Our target is a DUF2963 domain-containing protein from the Paulownia witches'-broom phytoplasma, and the sequence we use may be just one domain of it. The site we will look at lies mostly on beta strands, where tyrosines and hydrophobic side chains mix with a few charged ones.

Here is the target: MYSYDGKTIYSITEYDSKTRNLIKKTLYYSNGKISYITEYNPQTGNEIKYIAYKKDGKTIDSIIEYDPQIENRTKYTLYNSDGTIKMVQTF

And here is the starting binder, a nanobody: QVQLVESGGGLVQAGGSLRLSCAASGYIPSRYFMGWFRQAPGKEREGVAAMNIGGTRTLYADSVKGRFTISRDKGKNTVYLQMDSLKPEDTATYYCAASPFPFNPDLYDHWGQGTQVTVSS

Here is the predicted structure of the unmutated complex.
Amino acid sequence: MYSYDGKTIYSITEYDSKTRNLIKKTLYYSNGKISYITEYNPQTGNEIKYIAYKKDGKTIDSIIEYDPQIENRTKYTLYNSDGTIKMVQTF
Amino acid sequence: QVQLVESGGGLVQAGGSLRLSCAASGYIPSRYFMGWFRQAPGKEREGVAAMNIGGTRTLYADSVKGRFTISRDKGKNTVYLQMDSLKPEDTATYYCAASPFPFNPDLYDHWGQGTQVTVSS
Repeated sequence: MYSYDGKTIYSITEYDSKTRNLIKKTLYYSNGKISYITEYNPQTGNEIKYIAYKKDGKTIDSIIEYDPQIENRTKYTLYNSDGTIKMVQTF
Repeated sequence: QVQLVESGGGLVQAGGSLRLSCAASGYIPSRYFMGWFRQAPGKEREGVAAMNIGGTRTLYADSVKGRFTISRDKGKNTVYLQMDSLKPEDTATYYCAASPFPFNPDLYDHWGQGTQVTVSS
């Protein structure tokens, strides 16, 4: 199956011990550095936040947030290389 | 494997309009965005417009808000970019992409040829 980035070499998945729902999934660039992180609501298992990193694995590129109660509501934040906000949009 | 092919570019006078198309083959996950990046000579590739697969959410770069409209045809794996009130600074090669992050070019190893848009003054 084709990957959106073609670069991810592995992922680490973390689960809540009580609910057994996903709580966090970390994907890595082929250079071994963090590519993006998905965070989940441990009560529902629903995705709530995505954090994308630049190739250095340290600088945040962008964040997507979902409202867990209103699935249509999403906030997108894009960052400059210096960590300041470049753009914020809500849907 | 997903392939994305851009078309619809051309030469247009300032104030004119163009409509770009992006044909996708293969499966795109429901949480992904499809959208458009552009790159002018000597500049970095930047996000232009994106929408989620369901078509209910759209994002636009500030430089194109009110002038560009992204849309899709649910019966086809095709995404469109309607570009109105074009300016010389919109001149660039335009690329289509699908990704869980609408405007992050670092997540892509491979870009297609793109489609050229040239806006004359």

Residues are numbered sequentially along each chain, not by an antibody scheme. The structures are all models, so every effect on binding is a prediction rather than a measurement. Each variant changes the best binder so far, which we call the working design.

We begin with P100R, in the binder's CDR3. The starting nanobody has no reliably modelled position on the target, so the proline has no known partners. Predicted binding is essentially unchanged, and we keep the original. The arginine does form a salt bridge with target E47, and it hydrogen-bonds to and rests against target Y50, but these contacts bring no overall gain.

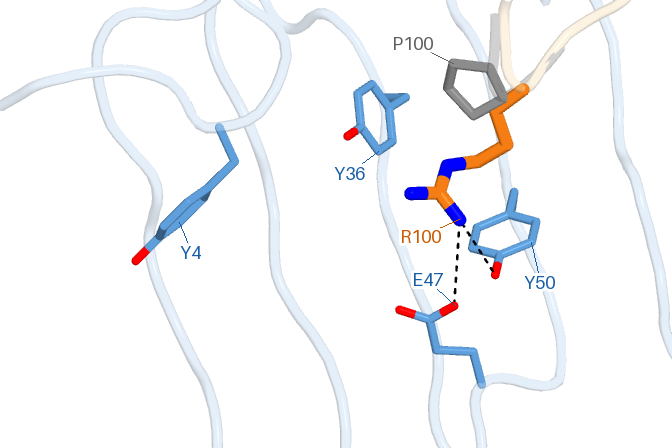
P100R near target Y4, Y36, E47 and Y50, with the old side chain in gray, the new one in orange and target residues in blue. Dashes in these pictures mark polar contacts in a single prediction; only those that persist from model to model count as bonds in the text.

Next comes S99D+F103Y, both in CDR3, where again we cannot assign contacts to the old residues. This variant is expected to be a weaker binder and is set aside. Its placement is just as uncertain, so the contacts offer no explanation, and we cannot blame either change alone.

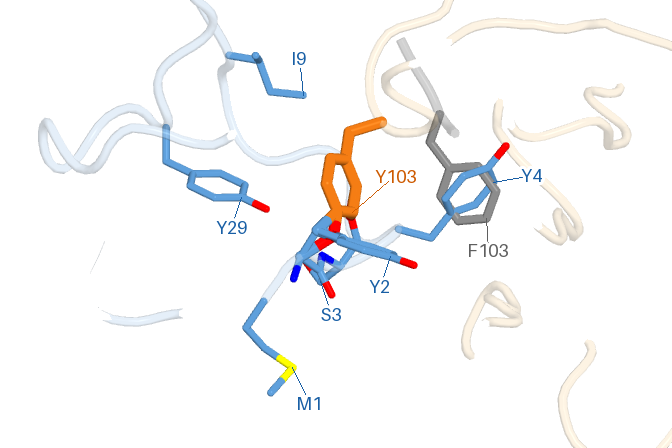
F103Y near target M1, Y2, S3, Y4, I9 and Y29, with the old binder laid onto the new pose.

L59V shortens a CDR2 leucine whose partners are likewise undefined. Predicted affinity stays about level, so the leucine remains. The valine lies against target Y76, M87, Q89 and F91, but trading one greasy side chain for another seems to add little.

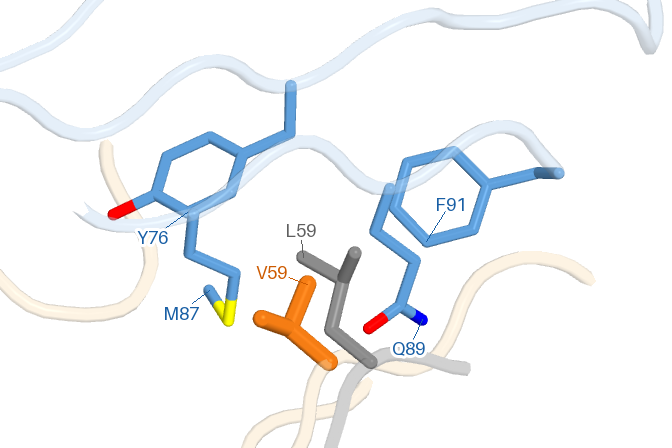
L59V with target Y76, M87, Q89 and F91.

R57F+F103Y pairs a CDR2 change with the CDR3 tyrosine, still with no dependable contacts for either old residue. The modelled interaction gets stronger, and this becomes the working design. Binder F57 sits against target Y76, Q89 and F91, while binder Y103 leans on target L78 and hydrogen-bonds to target K86. A phenyl ring plausibly suits that aromatic patch better than a charged arginine, though the two changes arrive together and we cannot divide the credit.

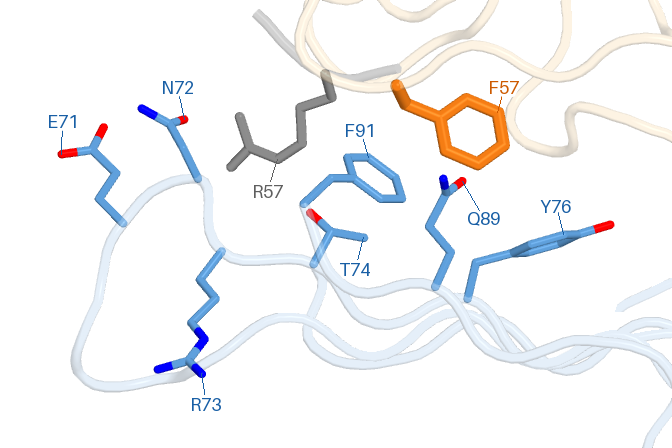
R57F with target E71, N72, R73, T74, Y76, Q89 and F91.

Now consider F101V. This CDR3 phenylalanine nestles among target Y36, Y50, A52 and I64. Predicted affinity falls, and we keep the ring. With valine, the nanobody no longer has a well-defined placement, probably because the smaller side chain cannot span this hydrophobic surface.

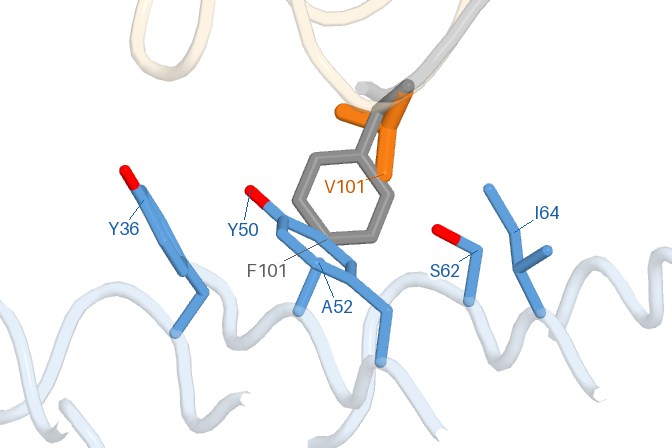
F101V with target Y36, Y50, A52, S62 and I64.

N52G removes a CDR2 side chain that rests on target F91. The change is computed to be unfavorable and is dropped. Glycine only grazes target R73. Binder R31 and F33 pick up contacts with R73, and binder T58 gains a backbone hydrogen bond to target Q89. However, binder F33 leaves F91, and binder D106 loses its salt bridge to target K55. The asparagine may help hold the loops around F91.

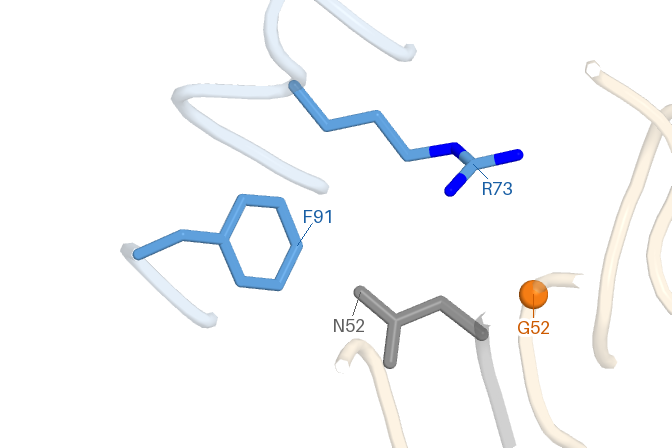
N52G with target R73 and F91.

R31G+P100T alters CDR1 and CDR3 together. Binder R31 forms a salt bridge with target E47, hydrogen-bonds to its backbone and lies along target Y66, while binder P100 touches target Y36 and Y50. Predicted binding is sharply reduced, so neither change is kept. The model no longer settles on a pose. Losing the charge pair is one plausible cause, but losing the proline could matter too.

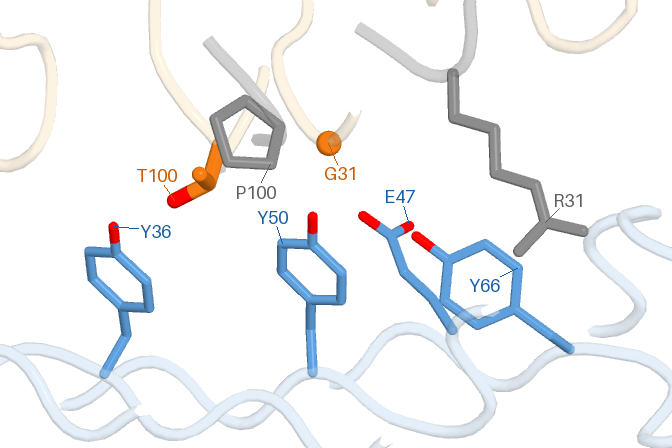
R31G+P100T with target Y36, E47, Y50 and Y66.

We return to P100R, this time in the design carrying F57 and Y103, where the proline sits against target Y36 and Y50. Predicted affinity rises substantially, and we have a new working design. The arginine lies against Y50 and hydrogen-bonds to it, although binder D106 gives up its salt bridge to target K55. Notice that this same change did nothing overall in the starting nanobody. Perhaps the arginine pays off only once the rest of the interface is seated.

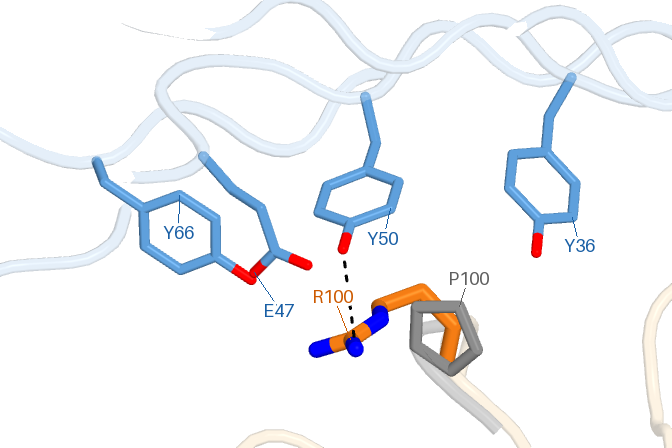
P100R with target Y36, E47, Y50 and Y66.

L59T puts a small polar residue where the CDR2 leucine meets target M87. The modelled interaction gets weaker, and leucine stays. Threonine makes no lasting contact. Binder Y103 reaches target Y76 and M87, but binder F57 loses Y76. Since valine was tolerated here, albeit in the starting design, the position may prefer a nonpolar side chain.

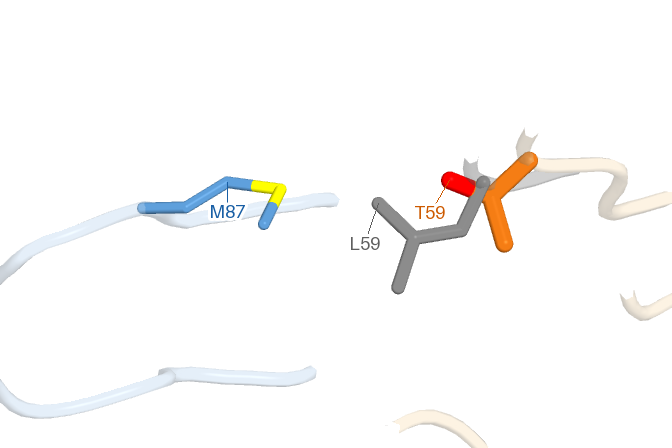
L59T with target M87.

In N104P, the CDR3 asparagine being replaced touches target D61 and hydrogen-bonds to it. This variant is expected to be a much weaker binder, and we discard it. Proline still touches D61 but cannot donate a hydrogen bond, and its rigid ring may reshape the loop. Despite some new contacts elsewhere, binder R31 loses its salt bridge to target E47, and binder L59 and Y103 come away from target M87 and L78, respectively.

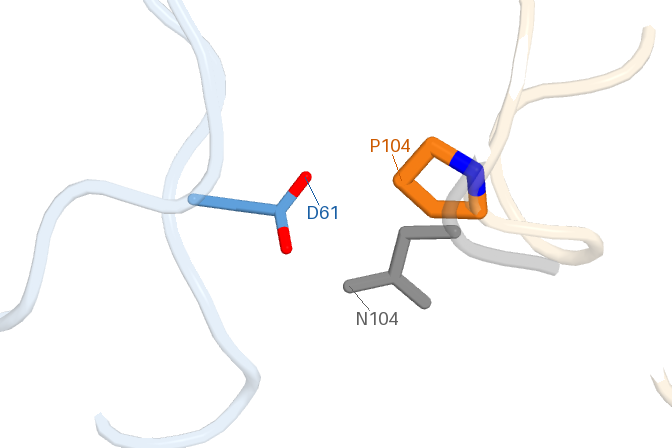
N104P with target D61.

Y108W enlarges a CDR3 residue that has no persistent contact with the target. Predicted binding is reduced, so we do not adopt it. Tryptophan makes no stable contact either, which leaves the result unexplained by the interface.

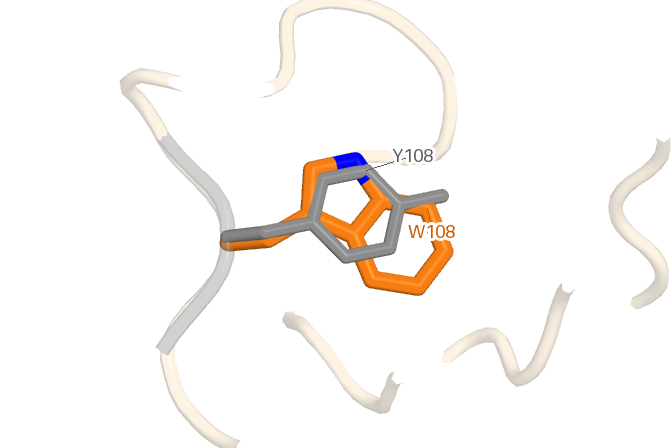
Y108W, with no target residue close enough to be drawn.

F101S revisits the ring that lies among target Y36, Y50, A52 and I64. Predicted affinity falls steeply, and phenylalanine stays. Serine keeps touching Y50 and hydrogen-bonds to target S62, while binder R100 switches its hydrogen bond from Y50 to target Y66. Taken with the valine result, this suggests that the position needs a large hydrophobic surface, which a new hydrogen bond does not replace.

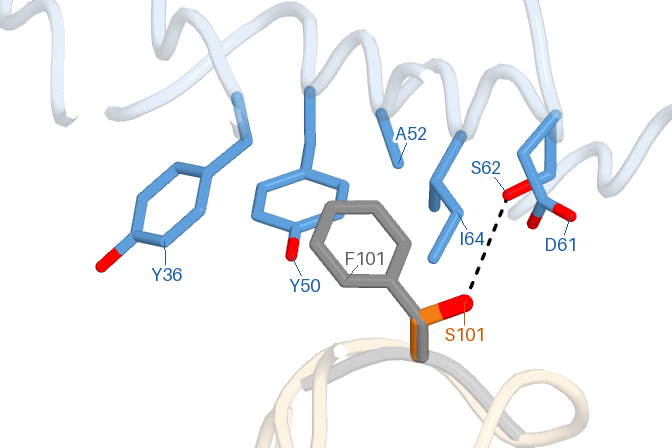
F101S with target Y36, Y50, A52, D61, S62 and I64.

R31N+F57G changes both the arginine that pairs with target E47 and touches target Y66, and the ring lying on target Y76, Q89 and F91. The combination is computed to be highly unfavorable and goes no further. Asparagine offers E47 only a hydrogen bond, and glycine scarcely reaches F91. The nanobody shifts, with binder L59 sliding from target M87 to Q89 and F91. Either the lost charge or the lost ring could be responsible, or both.

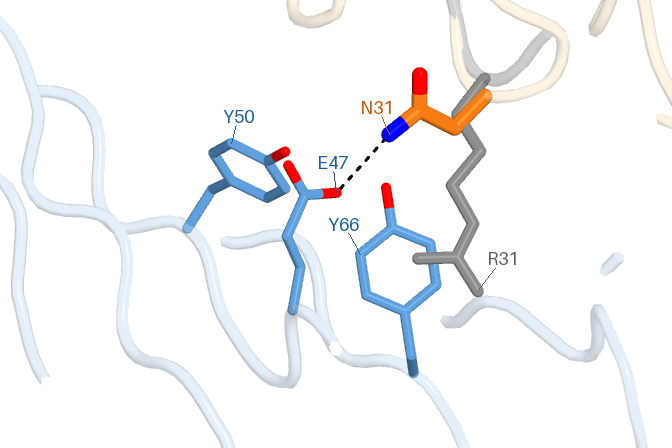
R31N with target E47, Y50 and Y66.

D106S replaces a CDR3 aspartate that rests against target K55. The modelled interaction gets much weaker, so we retain the aspartate. Residue 106 now makes a backbone hydrogen bond to target Y29, but binder L107 loses Y29 and target D61, and binder R31 loses its salt bridge to target E47. The aspartate may both complement the nearby lysine and position this stretch of the loop.

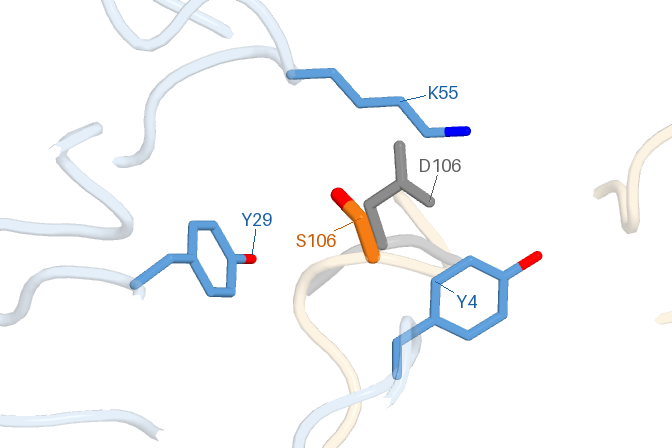
D106S with target Y4, Y29 and K55.

With F57S, we change only the ring that covers target Y76, Q89 and F91. Predicted binding is greatly reduced, and the working design stands. Serine touches just F91, the pose moves, and binder L59 loses target M87. Binder Y103 gains target Y76 and M87, apparently without making up for the missing ring.

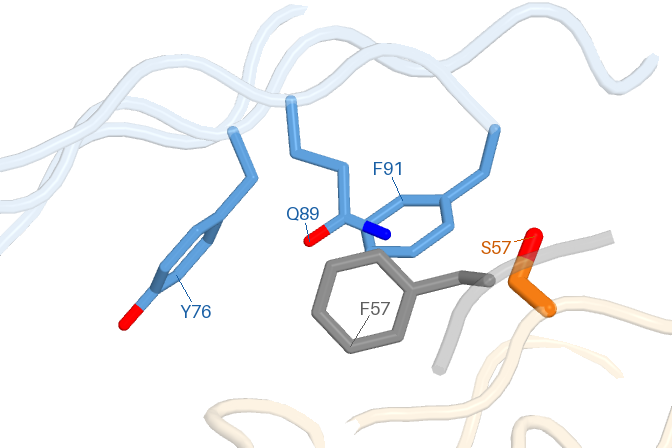
F57S with target Y76, Q89 and F91.

F57E puts a negative charge in place of that same ring on target Y76, Q89 and F91. Here we expect a far weaker binder, and phenylalanine is kept. Glutamate forms a salt bridge with target R73, but the nanobody shifts again, and binder F33 and L59 lose target F91 and M87, respectively. As with serine, a polar group seems a poor substitute for aromatic packing.

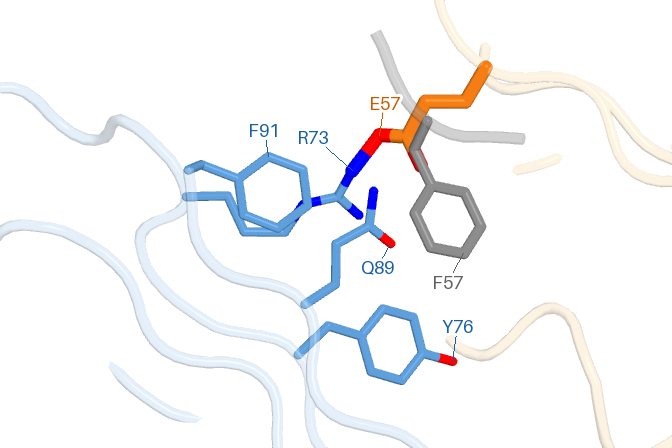
F57E with target R73, Y76, Q89 and F91.

Y108V shrinks the CDR3 tyrosine that makes no lasting contact with the target. Predicted binding is improved, and valine joins the working design. It has no stable target contact either, so the interface gives no direct explanation. Since tryptophan went the other way, less bulk may help the loop settle, but that is a guess.

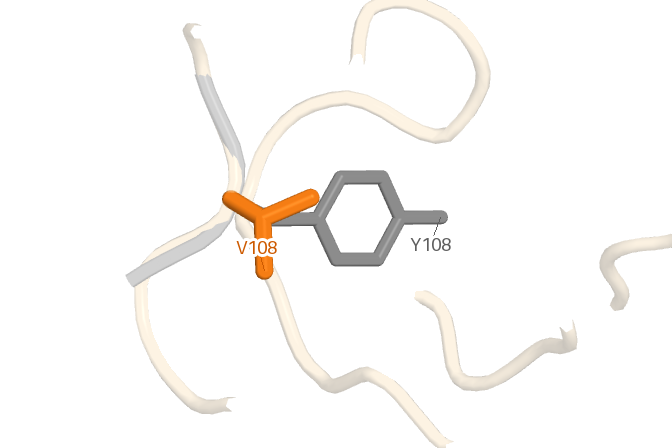
Y108V, with no target residue close enough to be drawn.

The best design overall therefore carries R57F+P100R+F103Y+Y108V. It has a confidently modelled interface and is expected to be a much stronger binder than the start.

Here is its sequence: QVQLVESGGGLVQAGGSLRLSCAASGYIPSRYFMGWFRQAPGKEREGVAAMNIGGTFTLYADSVKGRFTISRDKGKNTVYLQMDSLKPEDTATYYCAASRFPYNPDLVDHWGQGTQVTVSS

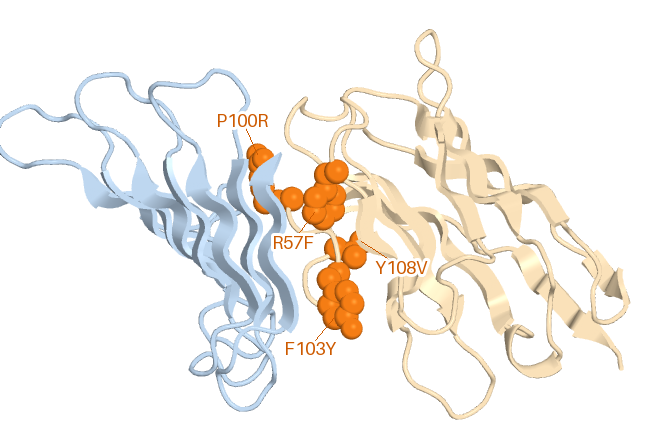
The final complex, with the target in pale blue, the binder in pale orange and the side chains that differ from the start as orange spheres.

So what does this target want? The predictions favor aromatic rings on two patches: binder F57 on target Y76, Q89 and F91, and binder F101 on target Y36, Y50, A52 and I64. Around them, binder N52 and F33 rest on target F91, a nonpolar L59 meets target M87, and Y103 lies on target L78.

They also favor matching polar groups at the edges. In the final model, binder R31 and R100 both form salt bridges with target E47, and R100 hydrogen-bonds to target Y50. Binder N104 hydrogen-bonds to target D61, and binder D106 sits against target K55. Away from the contacts, valine is preferred to an aromatic at binder position 108.

What the predictions advise against is stripping the side chain from binder position 52, putting proline at 104 or serine at 106, and above all trading either aromatic anchor for a small or polar residue, even one that gains a hydrogen bond or a salt bridge.